Fitting a helical minibinder to an exposed hydrophobic sheet

A loop phenylalanine marks this site, beside a set of strands rich in methionine and aromatic side chains. The target is a bacterial pyridoxamine 5'-phosphate oxidase N-terminal domain-containing protein, and the binder is a 65-residue miniprotein. All structures and binding outcomes here are computed predictions, not measurements.

Target sequence: MAEIALTDAMRDALAEVFTTRAFAMIATASKDGVPDMTFKGSMMVWDGEHLAYWERALGTTLRNMQENPNVCVMLTNFTNRTFYKWWGVAECLGEGELRQQVMDRTVAAELDRDPERRGYAIVIRVDKVSELGKITMERGA

Starting binder: REWSFERFEKVPFDPRVLEAVRDAHDEVVEEAESLGDSEEERRYVEDMIMAILLAGIALQELVNQ

This is the structural model for those sequences.
Amino acid sequence: MAEIALTDAMRDALAEVFTTRAFAMIATASKDGVPDMTFKGSMMVWDGEHLAYWERALGTTLRNMQENPNVCVMLTNFTNRTFYKWWGVAECLGEGELRQQVMDRTVAAELDRDPERRGYAIVIRVDKVSELGKITMERGA
Amino acid sequence: REWSFERFEKVPFDPRVLEAVRDAHDEVVEEAESLGDSEEERRYVEDMIMAILLAGIALQELVNQ
């Protein structure tokens, strides 16, 4: 088990979401622990310790992360049988330079569905990673 | 329609997890209404539904801790 160091393989895997048989989902929970999950089309590796995506829905997922920042991101690719999970702590950015930077890296297909750019940049500090059900990275390992 | 929720009802999910799974499934079904009926489009929808099942099982394990 290694320290957190997100890889180019993870970056490439997330880039395939919705263009092959690859799907990314985020699981969140309310402050009272009520779970929710939904698909996200712009999840990306931000740097060696963070994921990021553009949250344009402004609904339950955003509300949950604002009340309870613990999240789990899941990627499944049915062609090559990839299955990643990332556990982390989300920061929801409604303004500022980092928000703009996330927006700048977000795929056009997702940004175009938010023409007024009302969304939030979600930046997730990753604390644990599994691949095919086996923990492969953990913060403080 | 062919996107029945029945397969999820056979899994003994915690009620809170089942509600989250149902909400995700409803989103997929709504998106499917905007797609055509090609084999590729139908497989895309089936893949999303299977991703939801896998995610629900993982979430169930977390809730049971």

At the start, the binder's third helix lays Tyr44, Met48, Ala51 and Ile52 across a patch formed by target Phe23, Phe39 and Phe78, while binder Asp47 pairs with target Arg21. The second helix rests against target Pro35, Met37 and Phe39.

The first design, A51I, gives a loss in predicted affinity relative to the start. Binder Ala51 lies against target Phe39 and Phe78, and with isoleucine no reliable complex emerges. There is probably too little room for a branched side chain.

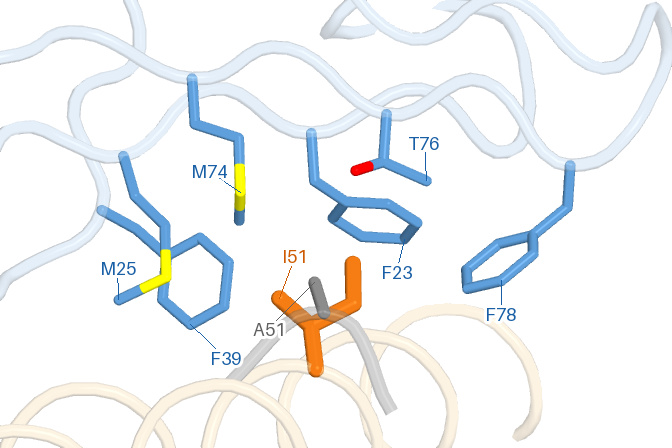
A51I near target Phe39 and Phe78, with the old side chain gray, the new one orange and target residues blue. Throughout, dashed lines are the polar contacts of just the one model drawn; only those that persist from model to model count as bonds in the text.

Computed against the starting binder, A24L/A58T is positive for binding. Both alanines only graze the target, whereas binder Leu24 reaches target Met37 and Phe39, and binder Thr58 meets target Cys72 and Lys85. Either may be filling spare space, and both are carried forward.

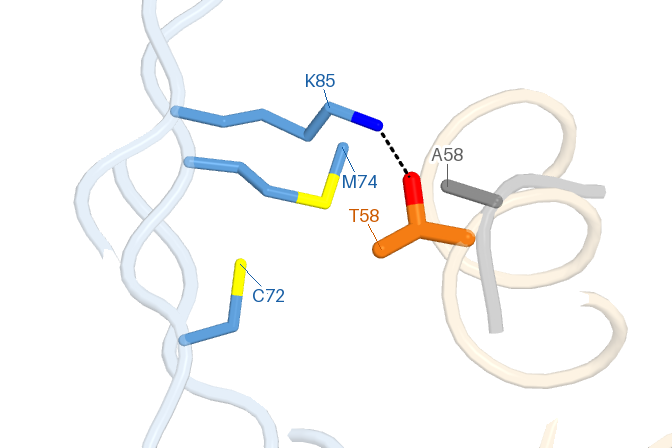
A58T with target Cys72, Met74 and Lys85.

In the modelled complex, M48W/I52P binds far less favorably than the best design so far. Binder Met48 and Ile52 both cover target Phe39, and the variant finds no dependable placement. Proline probably disrupts the helix, though tryptophan may also crowd the patch.

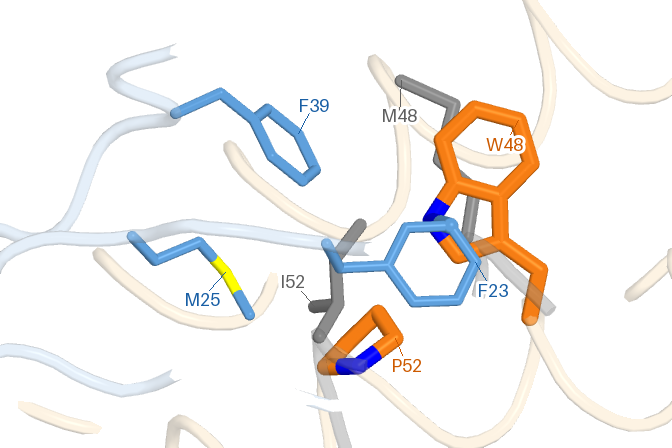
M48W/I52P with target Phe23, Met25 and Phe39.

M50F/A51S/T58Q lowers predicted affinity. Binder Phe50 keeps the contact with target Phe78, and binder Gln58 hydrogen-bonds to target Lys85, but that lysine loses its salt bridge to binder Glu61. The serine only skims target Phe23, where alanine packed, and its hydroxyl may suit these oily surroundings poorly.

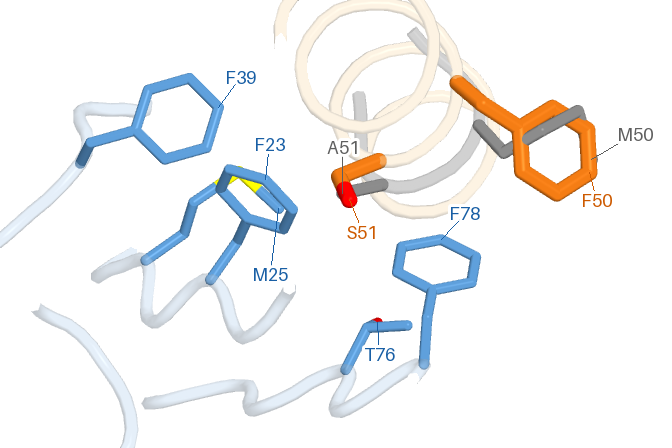
M50F/A51S with target Phe23, Phe39 and Phe78.

The computed outcome for L59R is strongly negative. Binder Leu59 nestles among target Ala27, Pro35 and Met37, and arginine leaves the binding mode uncertain. A charge is presumably too costly to bury in this nonpolar spot.

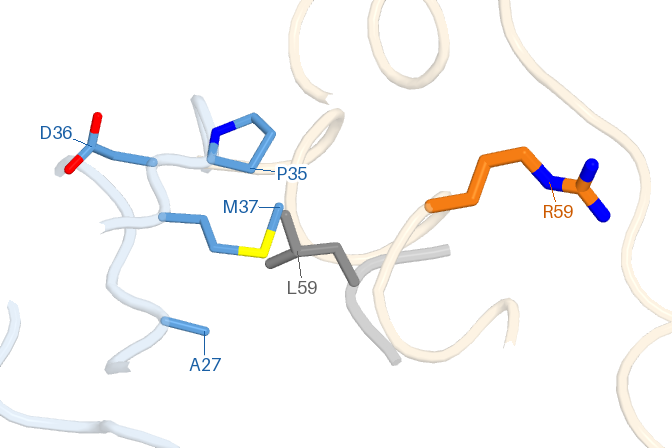
L59R, overlaid on the earlier design's pose, with target Ala27, Pro35 and Met37.

In simulation, V17A/L54I binds far less favorably. Binder Val17 only brushes target Pro35, while binder Leu54 leans on target Phe78 and Phe83. The variant cannot be placed reliably, but the leucine's fuller contact makes its replacement the likelier cause.

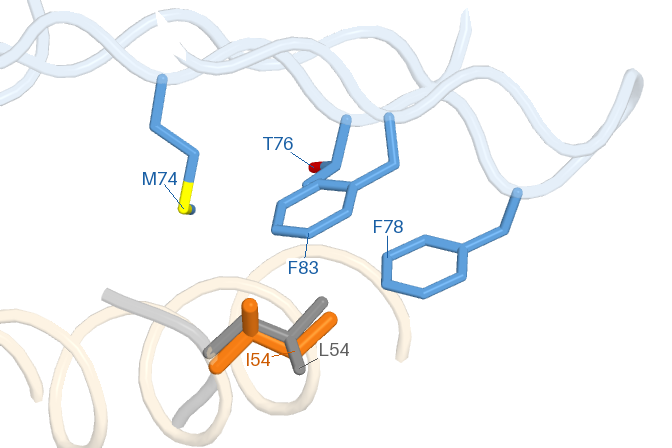
L54I with target Met74, Phe78 and Phe83.

R16S/A55W brings a large loss in predicted affinity, with no convincing docked structure. It removes the arginine lying on target Pro35 and puts an indole where binder Ala55 fits against target Met25, Met37 and Met74. Crowding there is a plausible explanation.

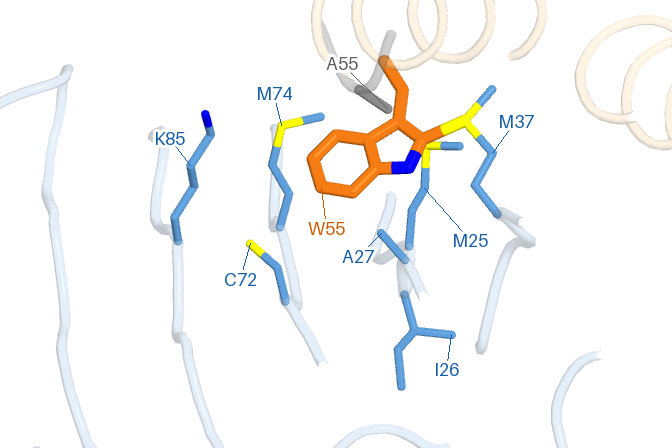
A55W with target Met25, Met37 and Met74.

Computed against the best design so far, V17L/A55Y is negative for binding. Binder Leu17 reaches target Pro35, and binder Tyr55 hydrogen-bonds to the target backbone at Ala27 and Cys72. However, binder Leu54 and Leu59 lose target Phe83 and Pro35 respectively, suggesting that the ring fits at its neighbors' expense.

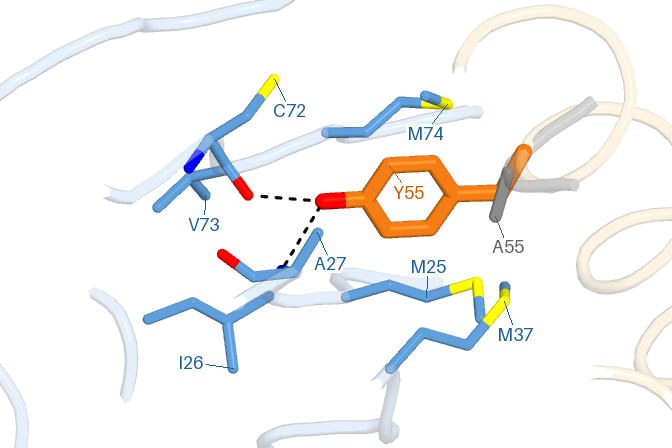
A55Y with target Met25, Ala27, Met37 and Cys72.

The modelled Y44Q/D47V variant binds far less favorably and has no well-defined position. Binder Tyr44 had rested on target Arg21 and Phe23, and binder Asp47 on target Phe23 and Phe78. Losing the ring could hurt, as could valine's poor helix propensity.

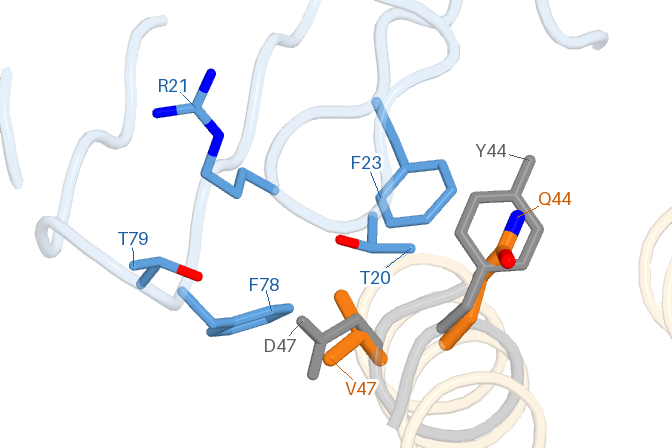
Y44Q/D47V with target Arg21, Phe23 and Phe78.

D47N leaves predicted affinity about level and is not kept. Asparagine preserves the packing against target Phe23 and Phe78, although binder Ile52 slips off target Phe39. In this background, shape seems to matter more than charge at position 47.

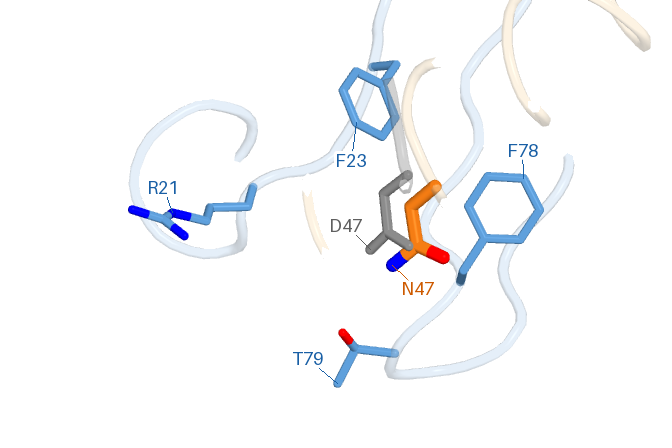
D47N with target Arg21, Phe23 and Phe78.

For E41R/L54V, the computed result is strongly negative. Neither residue at binder position 41 holds a steady target contact, while valine at 54 keeps target Phe83 but trades Phe78 for Met74. The shorter reach may be responsible, though the charge reversal could act indirectly.

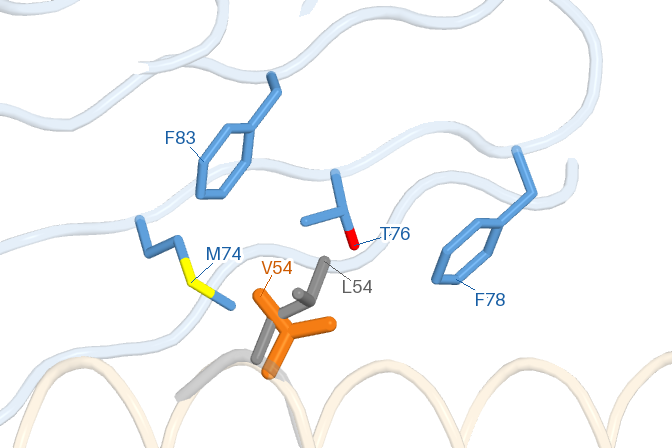
L54V with target Met74, Phe78 and Phe83.

In the simulated complex, T58P binds far less favorably. Binder Thr58 had sat against target Cys72 and Lys85, and the variant does not settle reliably on the target. Proline lacks the amide hydrogen a helix needs and probably distorts this stretch.

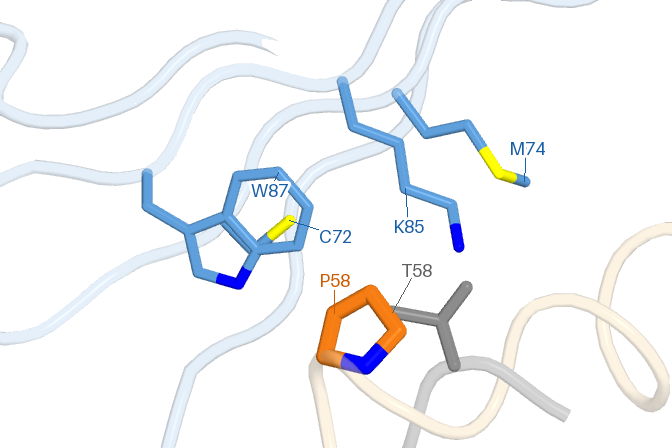
T58P with target Cys72 and Lys85.

M50R/L62M/V63A yields a gain in predicted affinity, and all three are carried forward. Binder Arg50 still lies on target Phe78, and binder Met62 engages target Cys72, where leucine had merely grazed target Trp87. Binder position 63 has no steady contact before or after. Elsewhere, binder Arg16 gains a hydrogen bond to the backbone of target Asp32.

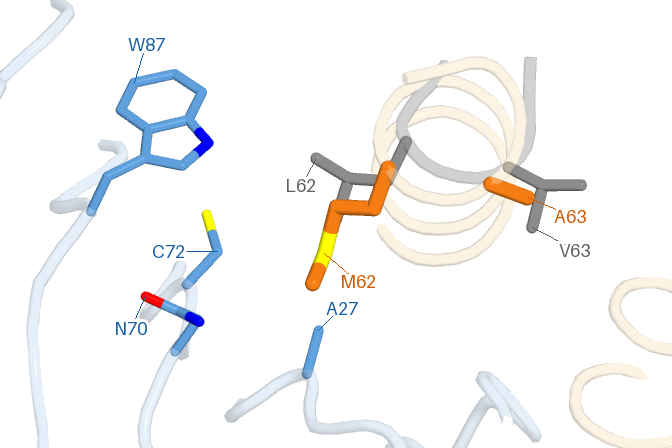
L62M/V63A with target Ala27, Cys72 and Trp87.

Computed against that design, the reversion A63V is positive for binding and is kept. Valine now reaches target Pro35, which alanine did not, and binder Met62 picks up target Ala27, though the new Arg16 hydrogen bond goes. The preceding gain therefore probably came from M50R, L62M or both.

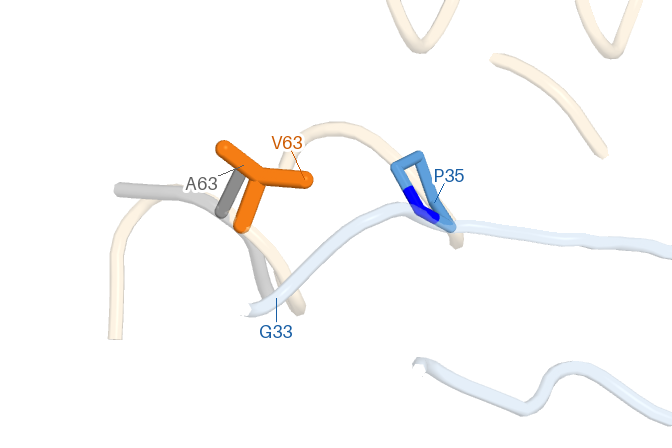
A63V with target Gly33 and Pro35.

As modelled, M48E/I52R binds far less favorably, with no trustworthy arrangement of the complex. Charges replace hydrophobic side chains that covered target Phe23 and Phe39, and they would likely be expensive to strip of water there.

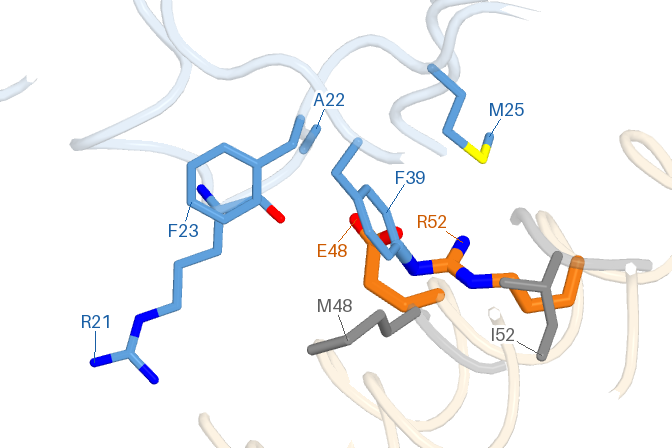
M48E/I52R with target Phe23, Met25 and Phe39.

D47M/L59R causes a large drop in predicted affinity and leaves the docking unresolved. It removes binder Asp47's salt bridge to target Arg21 and again puts a charge by target Ala27 and Met37. L59R was very damaging alone, so this says little about methionine at 47.

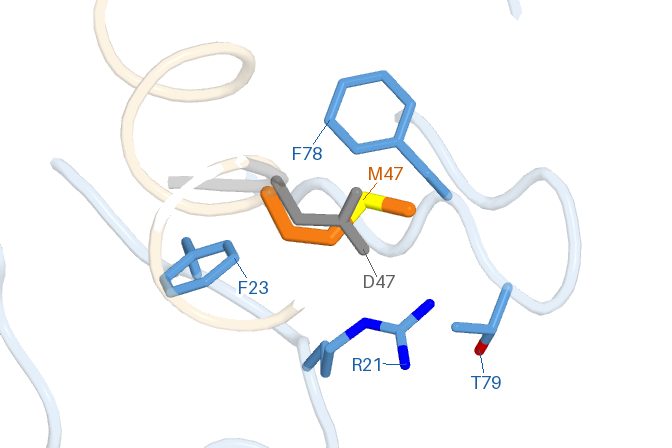
D47M, overlaid on the earlier design's pose, with target Arg21, Phe23 and Phe78.

The computed effect of V21A/A55G is positive, and both substitutions are kept. Binder Ala21 brushes target Met37, where valine had no steady contact, and binder Gly55 gives up alanine's packing on target Met25 and Met37. Nearby contacts shift, with binder Ala51 gaining target Phe39 and binder Thr58 gaining target Met74. Less bulk may let the helices settle closer.

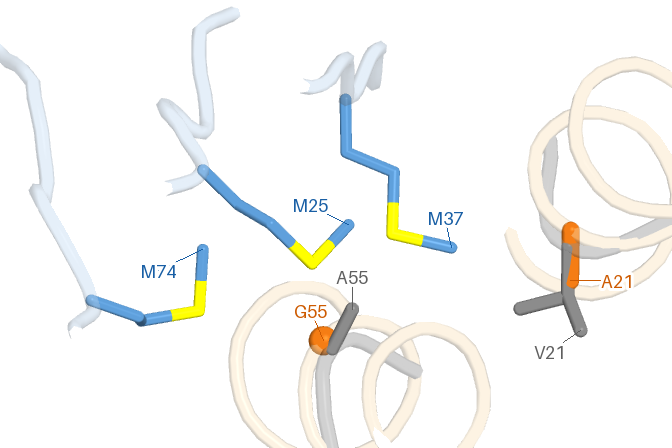
V21A/A55G with target Met25, Met37 and Met74.

In simulation, R43H/I52V/T58G binds far less favorably than the best design so far. Binder Val52 retains target Phe39, but binder His43 hardly reaches target Arg21, against which arginine had packed despite their like charges. Glycine forfeits threonine's packing on target Cys72 and Met74 and its hydrogen bond to target Lys85, plausibly the larger cost.

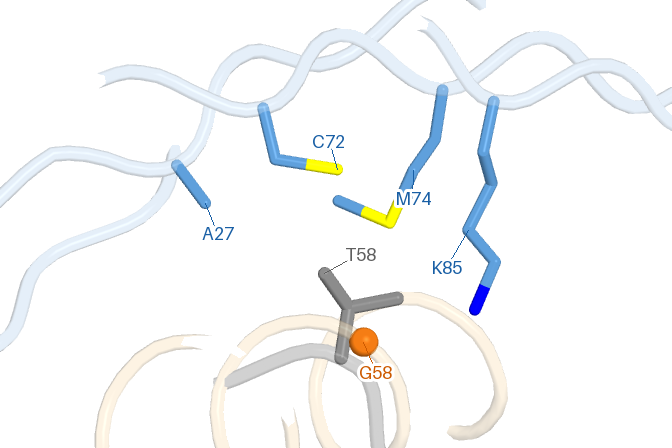
T58G with target Cys72, Met74 and Lys85.

M48L/L54I/G56L produces a large loss in predicted affinity, which the contacts do not readily explain. Binder Leu48 keeps target Phe23 and Phe39, binder Ile54 adds target Phe83 to Phe78, and binder position 56 still only skims target Met37. Binder Ala51 does lose target Phe23.

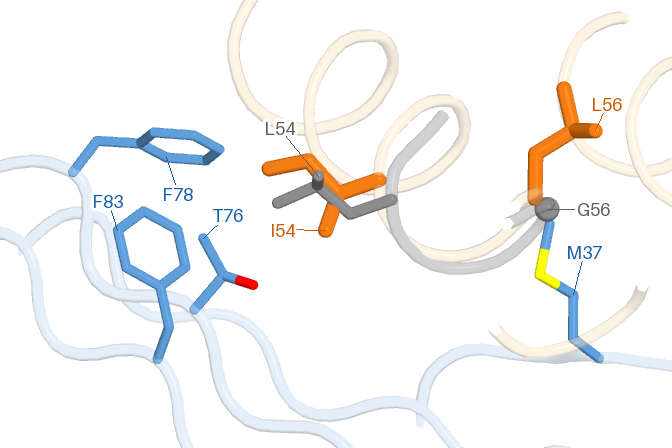
L54I/G56L with target Met37, Phe78 and Phe83.

The best design overall carries V21A/A24L/M50R/A55G/A58T/L62M. It is predicted to bind far better than the start, with a confidently modelled interface.

Final binder: REWSFERFEKVPFDPRVLEAARDLHDEVVEEAESLGDSEEERRYVEDMIRAILLGGITLQEMVNQ

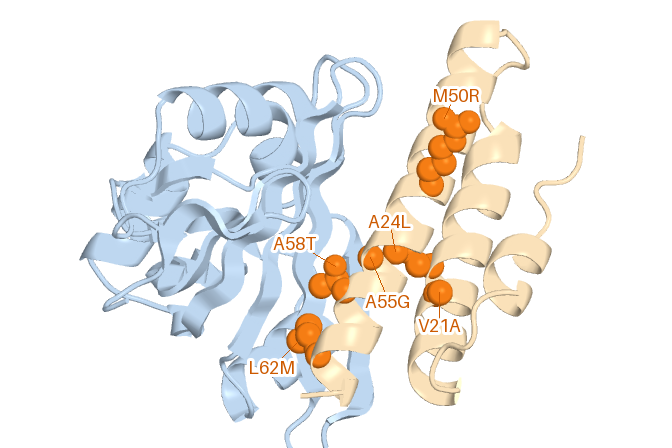
The final complex, with the target pale blue, the binder pale orange and side chains that differ from the start as orange spheres.

For this target, the predictions favor an unbroken helix with a close-fitting hydrophobic face. Binder Tyr44, Met48 and Ile52, joined by Leu24 from the neighboring helix, cover target Phe23 and Phe39. Binder Leu59, Met62 and Val63 supply nonpolar packing around target Ala27 and Pro35. Between these groups, small residues fare best: alanine at binder position 51 and glycine or alanine at 55. Leucine appears to suit position 54, against target Phe78, since every design with a beta-branched residue there fares far worse, although none changes that position alone.

Polar groups are favored at the margins, where binder Thr58 and Glu61 engage target Lys85, binder Arg16 meets the backbone of target Gly33, and binder Asp47 pairs with target Arg21, though asparagine is tolerated there in an earlier design. The predictions argue against bulk at binder position 51 and arginine at 59, each tested alone. From combined substitutions, they also argue against aromatic rings at 55, charges at 48 and 52, and proline within the binding helix.